Biochemist: The target is a Streptomyces protein of peptidase inhibitor family I36.

Its sequence: MRRAVHIKAAATALAGAAAFCLLKPAPAVASTAYGCDWPKVCFYLTGDDWSRRAPTAGYEDITRHFQELGPRSKGADWVFNSRNDDRALIRYTFGGRTGEVCLGPNKSLSLGAHTTVTHIKIEDSRAC

The starting antibody Fv: VH: QVQLVQSGAEVKKPGSSVKVSCKASGYTFDNHFYNWVRQAPGQGLEWMGRVNDDYSLRDYAEKFKKRVTITADKSTSTAYMELSSLRSEDTAVYYCARALNLEGEIDYWGQGTLVTVSS VL: EIVLTQSPDFQSVTPKEKVTITCSANSAAYYMYWYQQKPDQSPKLWVHGTSKLASGVPSRFSGSGSGTDFTLTINSLEAEDAATYYCHHGELFYSTFGGGTKVEIK

The two are predicted to dock like this:
Amino acid sequence: MRRAVHIKAAATALAGAAAFCLLKPAPAVASTAYGCDWPKVCFYLTGDDWSRRAPTAGYEDITRHFQELGPRSKGADWVFNSRNDDRALIRYTFGGRTGEVCLGPNKSLSLGAHTTVTHIKIEDSRAC
Amino acid sequence: QVQLVQSGAEVKKPGSSVKVSCKASGYTFDNHFYNWVRQAPGQGLEWMGRVNDDYSLRDYAEKFKKRVTITADKSTSTAYMELSSLRSEDTAVYYCARALNLEGEIDYWGQGTLVTVSS
Amino acid sequence: EIVLTQSPDFQSVTPKEKVTITCSANSAAYYMYWYQQKPDQSPKLWVHGTSKLASGVPSRFSGSGSGTDFTLTINSLEAEDAATYYCHHGELFYSTFGGGTKVEIK
């Protein structure tokens, strides 16, 4: 799949130059599901937020270490991974125990009312 | 409307295997957890294991771990439970059950499949 | 590896009387789910999140508890409430049911 028009500014006046005027900015809006804009992993504090497609926080950086979730994502009831090629590792606590779950590309996860998500790590790997 | 429809009753001999199917409809199969729970005659509910659609979660009760395989096929919206090396003690109704969240909240149950193991 | 112990195994109760079913976990469970099962039927979600009644469950039912001790109560037993009730706790890696409590009309 090719995504771009060749730009030959120096060879200029050439056929590449004709297509040069047609270089488009970003394509139509990136894929949006559940109100979550690519390439975010979106958190929804409540089931109402999820139903309204209104994420309360989003994260998009691939990091080497787990990031602690902020107040608009910690304890979220839903998580959606809008990325196509990257997995998200999600840490949570339940009953004093710590767990970890892998959320693959384009997958959603309902945590439940007694499970508190605490950390995220987005990794450059699609497979869980 | 959510439905979980299971395959029909089976009669099996000791030492054989059984594979029960659970066809989901009325919702998107993906992003749900499919549990299997059995109930021997006159007994309580016994959790066997679960899987989600992409196998990122696949857990088995220790009692069944060596004999059970739970699978999901999202292309047909069907979950399966296969139990091998059947014994007479495996005679039970086998239920599939959809869990909504990571905490295992089961909101819908299949109708159950009676598996009878007899000589 | 949480083990849930329900008590009693069986109750025969006069109509309109109170039914109390207990579920004790051998370690902290933090919440409990309850299921109703009538003979020859699949279980039905009855109470979730310890105290929230499922859709269509009569208000005479209530759930309560925390930590290791949880209770399902029917404050005025009706004939249609005769059933077996199971407590259930699920979490990552493990899920378990209590042994069940059969409730009959005396």

Where do they meet?

Structural biologist: Along target strands and loops around Tyr92 to Arg97 and Lys107 to Thr115. Every structure here, and every gain, loss or unchanged result, is computed rather than measured. H: and L: mark the antibody's heavy and light chains, target residues have no prefix, and numbering is sequential along each chain.

Biochemist: What do L:p.Ala28Glu and L:p.Ala29Val do in the first round?

Structural biologist: They are predicted to destabilize the complex. In CDR-L1, L:Ala28 has no lasting target contact and L:Ala29 only grazes Phe94. The variant cannot be placed reliably, and those sparse contacts don't explain the loss. The starting design remains the incumbent, our best so far.

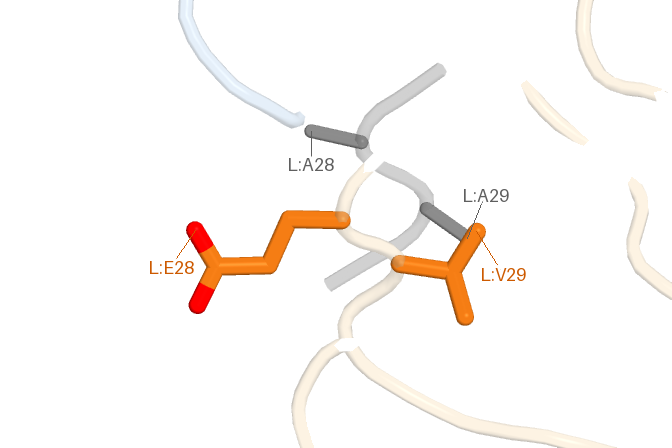
L:p.Ala28Glu and L:p.Ala29Val, with old side chains gray and new ones orange; target residues, blue in close-ups, are too distant to appear here. The close-ups each come from a single predicted structure, whose polar contacts are dashed; the text counts only contacts that most of the models share.

Biochemist: And H:p.Asp54Phe?

Structural biologist: The prediction is a less stable complex. H:Asp54 in CDR-H2 rests against Lys107. Phenylalanine's position is uncertain, but a bulky nonpolar ring may be a poor neighbor for that lysine.

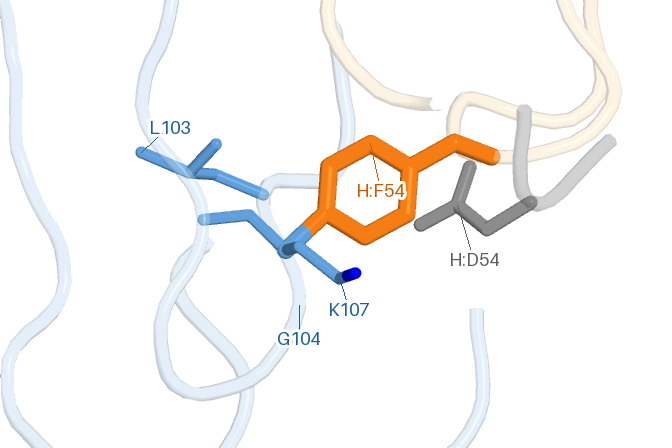
H:p.Asp54Phe beside target Leu103, Gly104 and Lys107.

Biochemist: What about H:p.Leu100Gly with H:p.Asn101Arg?

Structural biologist: That pair is predicted to destabilize the complex greatly. In CDR-H3, H:Leu100 brushes Ser110, while H:Asn101 lies against Ser110 and Gly112. No dependable arrangement emerges. Glycine might loosen the loop, or arginine might crowd it.

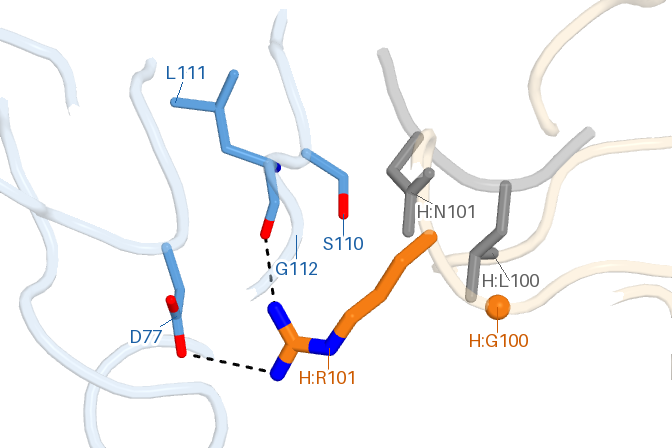
H:p.Leu100Gly and H:p.Asn101Arg with target Asp77 and Ser110 to Gly112.

Biochemist: Suppose H:p.Asn101Arg comes with L:p.Tyr31Thr and L:p.Leu92Met?

Structural biologist: Destabilization is predicted again. Besides altering CDR-H3, this replaces L:Tyr31, which leans on Phe94 and His114, and L:Leu92, which meets Tyr92. The new contacts are unresolved, and no single change can take the blame.

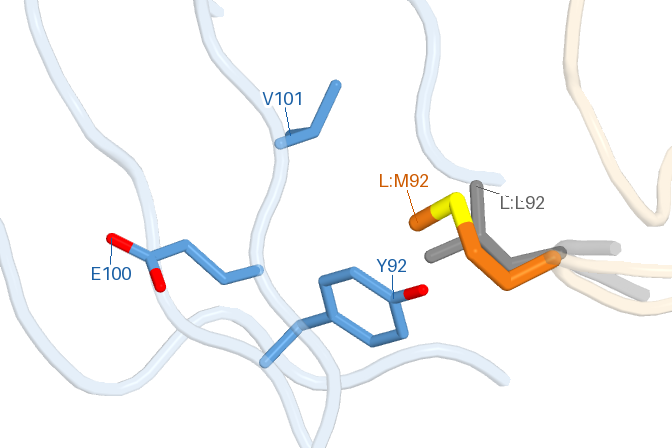
L:p.Leu92Met, overlaid on the incumbent's pose, near target Tyr92, Glu100 and Val101.

Biochemist: How does H:p.Glu103Thr fare?

Structural biologist: It is predicted to destabilize the complex. H:Glu103 in CDR-H3 hydrogen-bonds to the backbone of Ala113, His114 and Thr115, and to the latter two side chains. The variant's geometry is unclear, but neutral threonine probably cannot replace a carboxylate in that network.

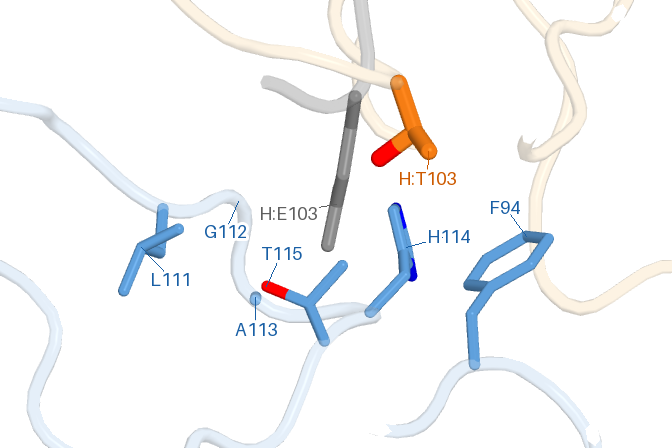
H:p.Glu103Thr with target Phe94 and Leu111 to Thr115.

Biochemist: And H:p.Asn31His, H:p.Glu103Lys and L:p.Tyr30His together?

Structural biologist: Predicted stability falls sharply. In the incumbent, H:Asn31 in CDR-H1 hydrogen-bonds to Ser108, and L:Tyr30 touches Gly95. Lysine cannot accept hydrogen bonds as H:Glu103 does, a plausible cause, though there are three changes and no trustworthy structure.

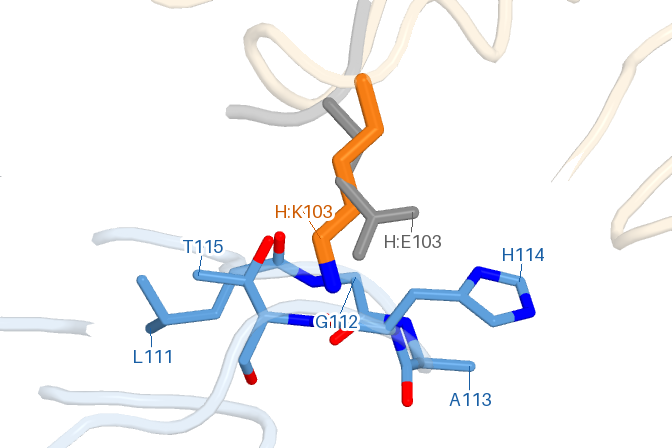
H:p.Glu103Lys, overlaid on the incumbent's pose, beside target Leu111 to Thr115.

Biochemist: What of H:p.Asn101Arg, L:p.Glu91Asp and L:p.Leu92Phe?

Structural biologist: They are predicted to destabilize the complex severely. L:Glu91 in CDR-L3 contacts Phe94 and forms a salt bridge with Arg97. Aspartate might fall short, while phenylalanine could crowd Tyr92 and arginine Ser110. Without a reliable placement, that remains conjecture.

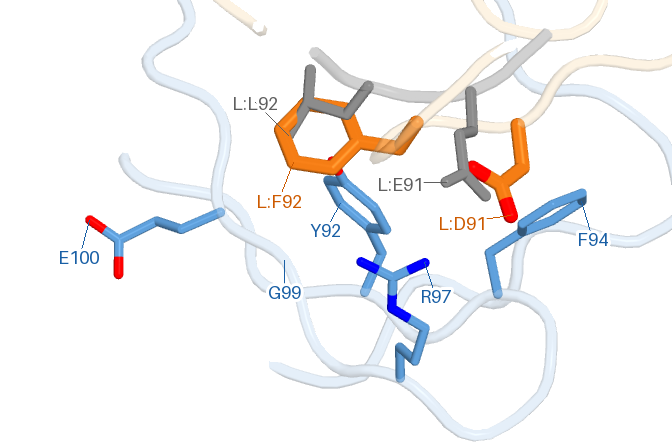
L:p.Glu91Asp and L:p.Leu92Phe near target Tyr92, Phe94 and Arg97.

Biochemist: What happens with L:p.Gly49Lys?

Structural biologist: Predicted stability is essentially unchanged. L:Gly49 in CDR-L2 skims His114, and lysine finds no lasting partner. L:Tyr30 gains contact with His114, but L:Tyr31 leaves Phe94, and hydrogen bonds to His114 and the Ser108 backbone disappear. The starting design is still the incumbent.

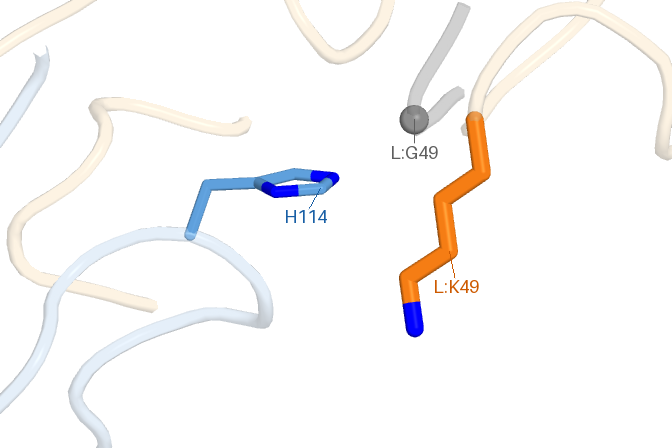
L:p.Gly49Lys near target His114.

Biochemist: And L:p.Leu92Ser?

Structural biologist: It is predicted to stabilize the complex and is carried forward. Serine keeps leucine's contact with Tyr92 and adds a hydrogen bond to it. That may outweigh the loss of the salt bridge between H:Asp30 and Lys107.

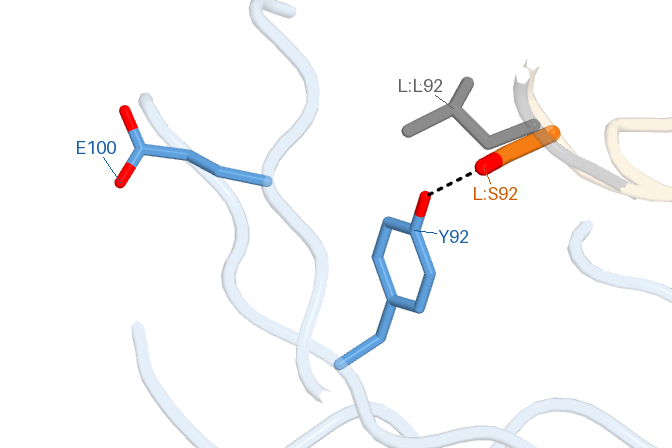
L:p.Leu92Ser with target Tyr92 and Glu100.

Biochemist: On that incumbent, what does H:p.Asp54Asn do?

Structural biologist: The complex is predicted to be destabilized, so the change is dropped. H:Asp54 now only grazes Lys107, and asparagine's position is undetermined. So faint a contact explains little.

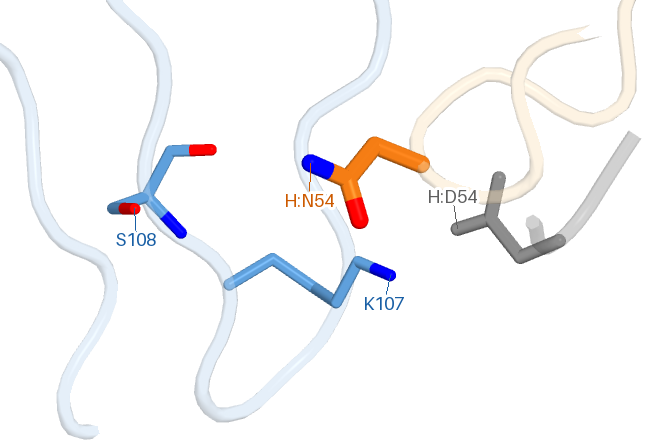
H:p.Asp54Asn, overlaid on the incumbent's pose, near target Lys107 and Ser108.

Biochemist: How about H:p.Asp53Trp, H:p.Glu103Pro and L:p.Tyr31Thr?

Structural biologist: A large destabilization is predicted, and the incumbent stays. These remove the H:Asp53 charge that pairs with Lys107, the H:Glu103 carboxylate that holds His114 and Thr115, and the L:Tyr31 ring against Phe94 and His114. Any could matter, and the variant has no credible placement.

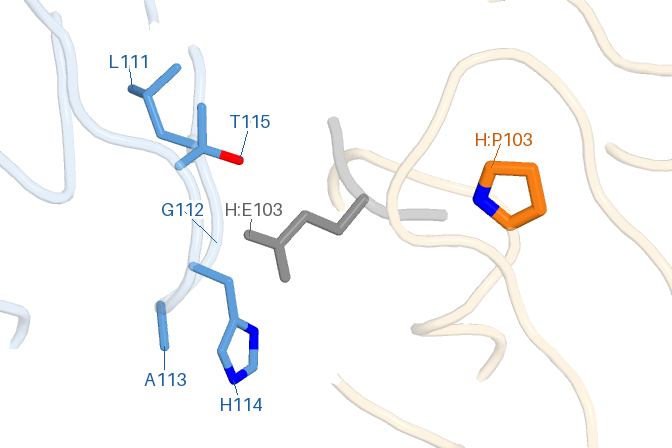
H:p.Glu103Pro, overlaid on the incumbent's pose, beside target Leu111 to Thr115.

Biochemist: And H:p.Asp54Asn with H:p.Tyr55Ile?

Structural biologist: Together they are predicted to stabilize the complex greatly, giving a new incumbent. H:Tyr55 has no steady partner, whereas isoleucine nestles against Val101, Cys102, Leu103 and Leu109. H:Asn54 now lies against Lys107, makes a backbone-to-backbone hydrogen bond with Gly104, and bonds to the Ser108 backbone, which H:Asn31 releases. The Lys107 salt bridge passes from H:Asp53 to H:Asp30.

Since asparagine alone is unfavorable, isoleucine appears to make the difference, probably by covering that hydrophobic patch and reseating CDR-H2. Whether it needs the asparagine is untested.

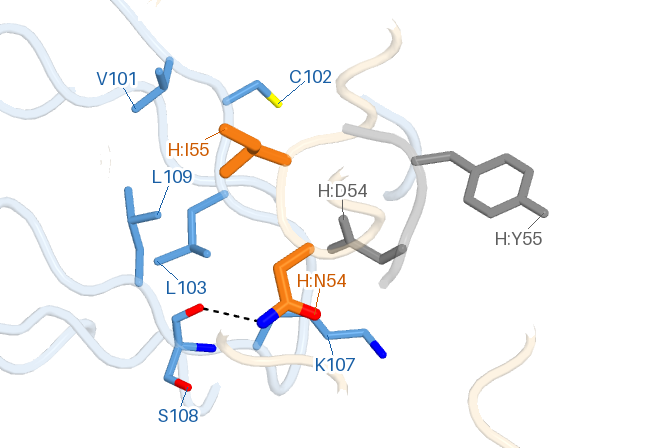
H:p.Asp54Asn and H:p.Tyr55Ile, with the old binder overlaid on the new pose, beside target Val101 to Leu103 and Lys107 to Leu109.

Biochemist: What comes of H:p.Glu103Asp, L:p.Tyr31Val and L:p.Ser92Leu?

Structural biologist: This round is predicted to stabilize the complex, and all three changes are kept. H:Asp103 preserves the hydrogen bonds with Ala113 to Thr115, and L:Val31 still meets Phe94 and His114. The restored L:Leu92 gives up the hydrogen bond to Tyr92, only brushing it and Val101.

Elsewhere, H:Leu102 gains a backbone hydrogen bond with Leu111 and contact with Thr115, and L:Glu91 settles against Arg97. The smaller H:Asp103 and L:Val31 may permit a closer fit, but the contributions cannot be separated.

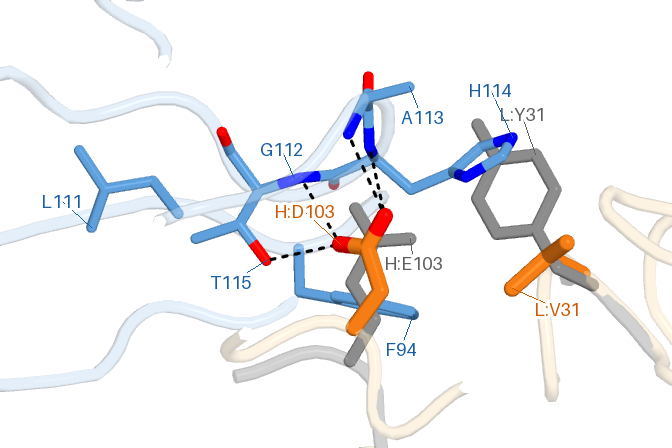
H:p.Glu103Asp and L:p.Tyr31Val with target Phe94 and Leu111 to Thr115.

Biochemist: And H:p.Asn31Trp, H:p.Ser56Leu and L:p.Ala28Tyr?

Structural biologist: They are predicted to destabilize the complex sharply and are discarded. H:Trp31 keeps the Trp78 and Ser108 contacts and reaches Tyr34 and Trp50, while H:Leu56 touches Cys128 as serine does. L:Tyr28 trades a backbone hydrogen bond to Arg97 for contact with Gly95. L:Tyr30 gains His114 but loses Gly96 and Arg97. Disturbing CDR-L1 may cost more than the added packing returns.

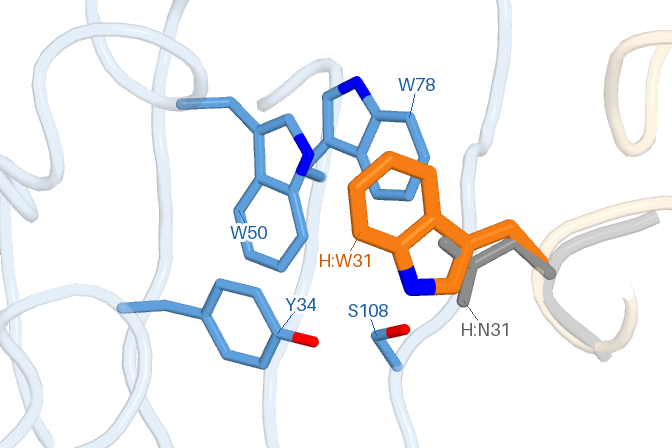
H:p.Asn31Trp among target Tyr34, Trp50, Trp78 and Ser108.

Biochemist: What does L:p.Tyr94Arg do?

Structural biologist: Its predicted effect is about neutral, so the incumbent stands. Both side chains lie against Arg97, though arginine brings like charges together. L:Tyr30 loses packing against Phe94, as does L:Glu91 against Arg97. The contacts don't explain why this is tolerated.

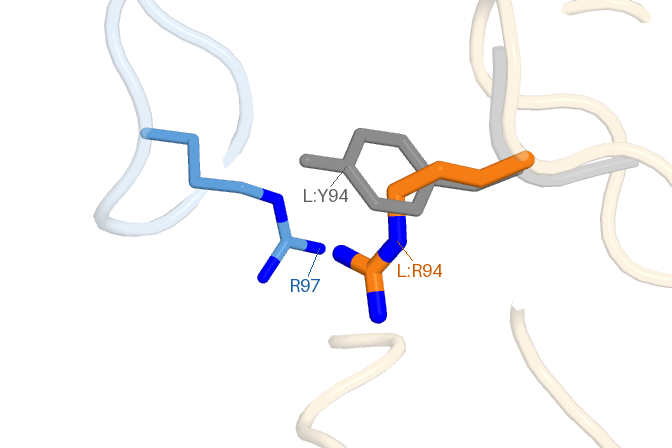
L:p.Tyr94Arg beside target Arg97.

Biochemist: Which design is best overall?

Structural biologist: The one carrying H:p.Asp54Asn, H:p.Tyr55Ile, H:p.Glu103Asp and L:p.Tyr31Val, with L:Leu92 back as it starts. Its complex is predicted to be far more stable than the original.

Its sequence: VH: QVQLVQSGAEVKKPGSSVKVSCKASGYTFDNHFYNWVRQAPGQGLEWMGRVNDNISLRDYAEKFKKRVTITADKSTSTAYMELSSLRSEDTAVYYCARALNLDGEIDYWGQGTLVTVSS VL: EIVLTQSPDFQSVTPKEKVTITCSANSAAYVMYWYQQKPDQSPKLWVHGTSKLASGVPSRFSGSGSGTDFTLTINSLEAEDAATYYCHHGELFYSTFGGGTKVEIK

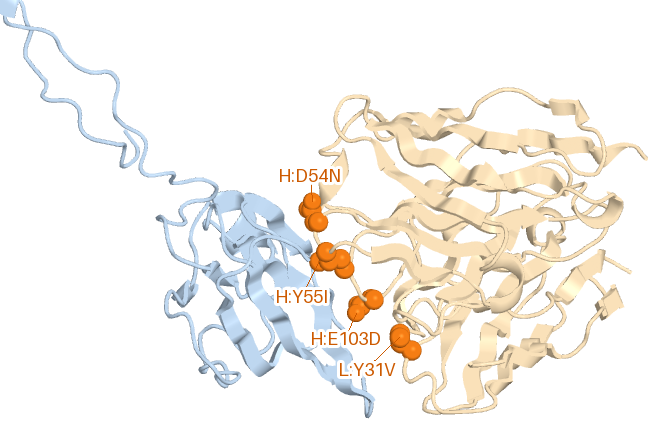
The final complex, with the target pale blue, the binder pale orange and side chains that differ from the start as orange spheres.

Biochemist: So what does this target want from a binder?

Structural biologist: The predictions favor a branched hydrophobic side chain, H:Ile55, on the patch around Val101, Leu103 and Leu109, with H:Asn54 hydrogen-bonding to the nearby backbone. They favor a carboxylate at H:103 facing Ala113 to Thr115, beside a compact H:Asn101 and an H:Leu102 whose backbone pairs with Ser110 and Leu111. On the light chain, L:Tyr30 and L:Val31 cover Phe94, while acidic L:Glu91 and the L:Ala28 backbone hold Arg97.

They disfavor removing the H:103 acid, or replacing H:Asp54 on its own with phenylalanine or asparagine. Arginine at H:101 and added bulk at L:28 also look risky, though both appear only alongside other changes.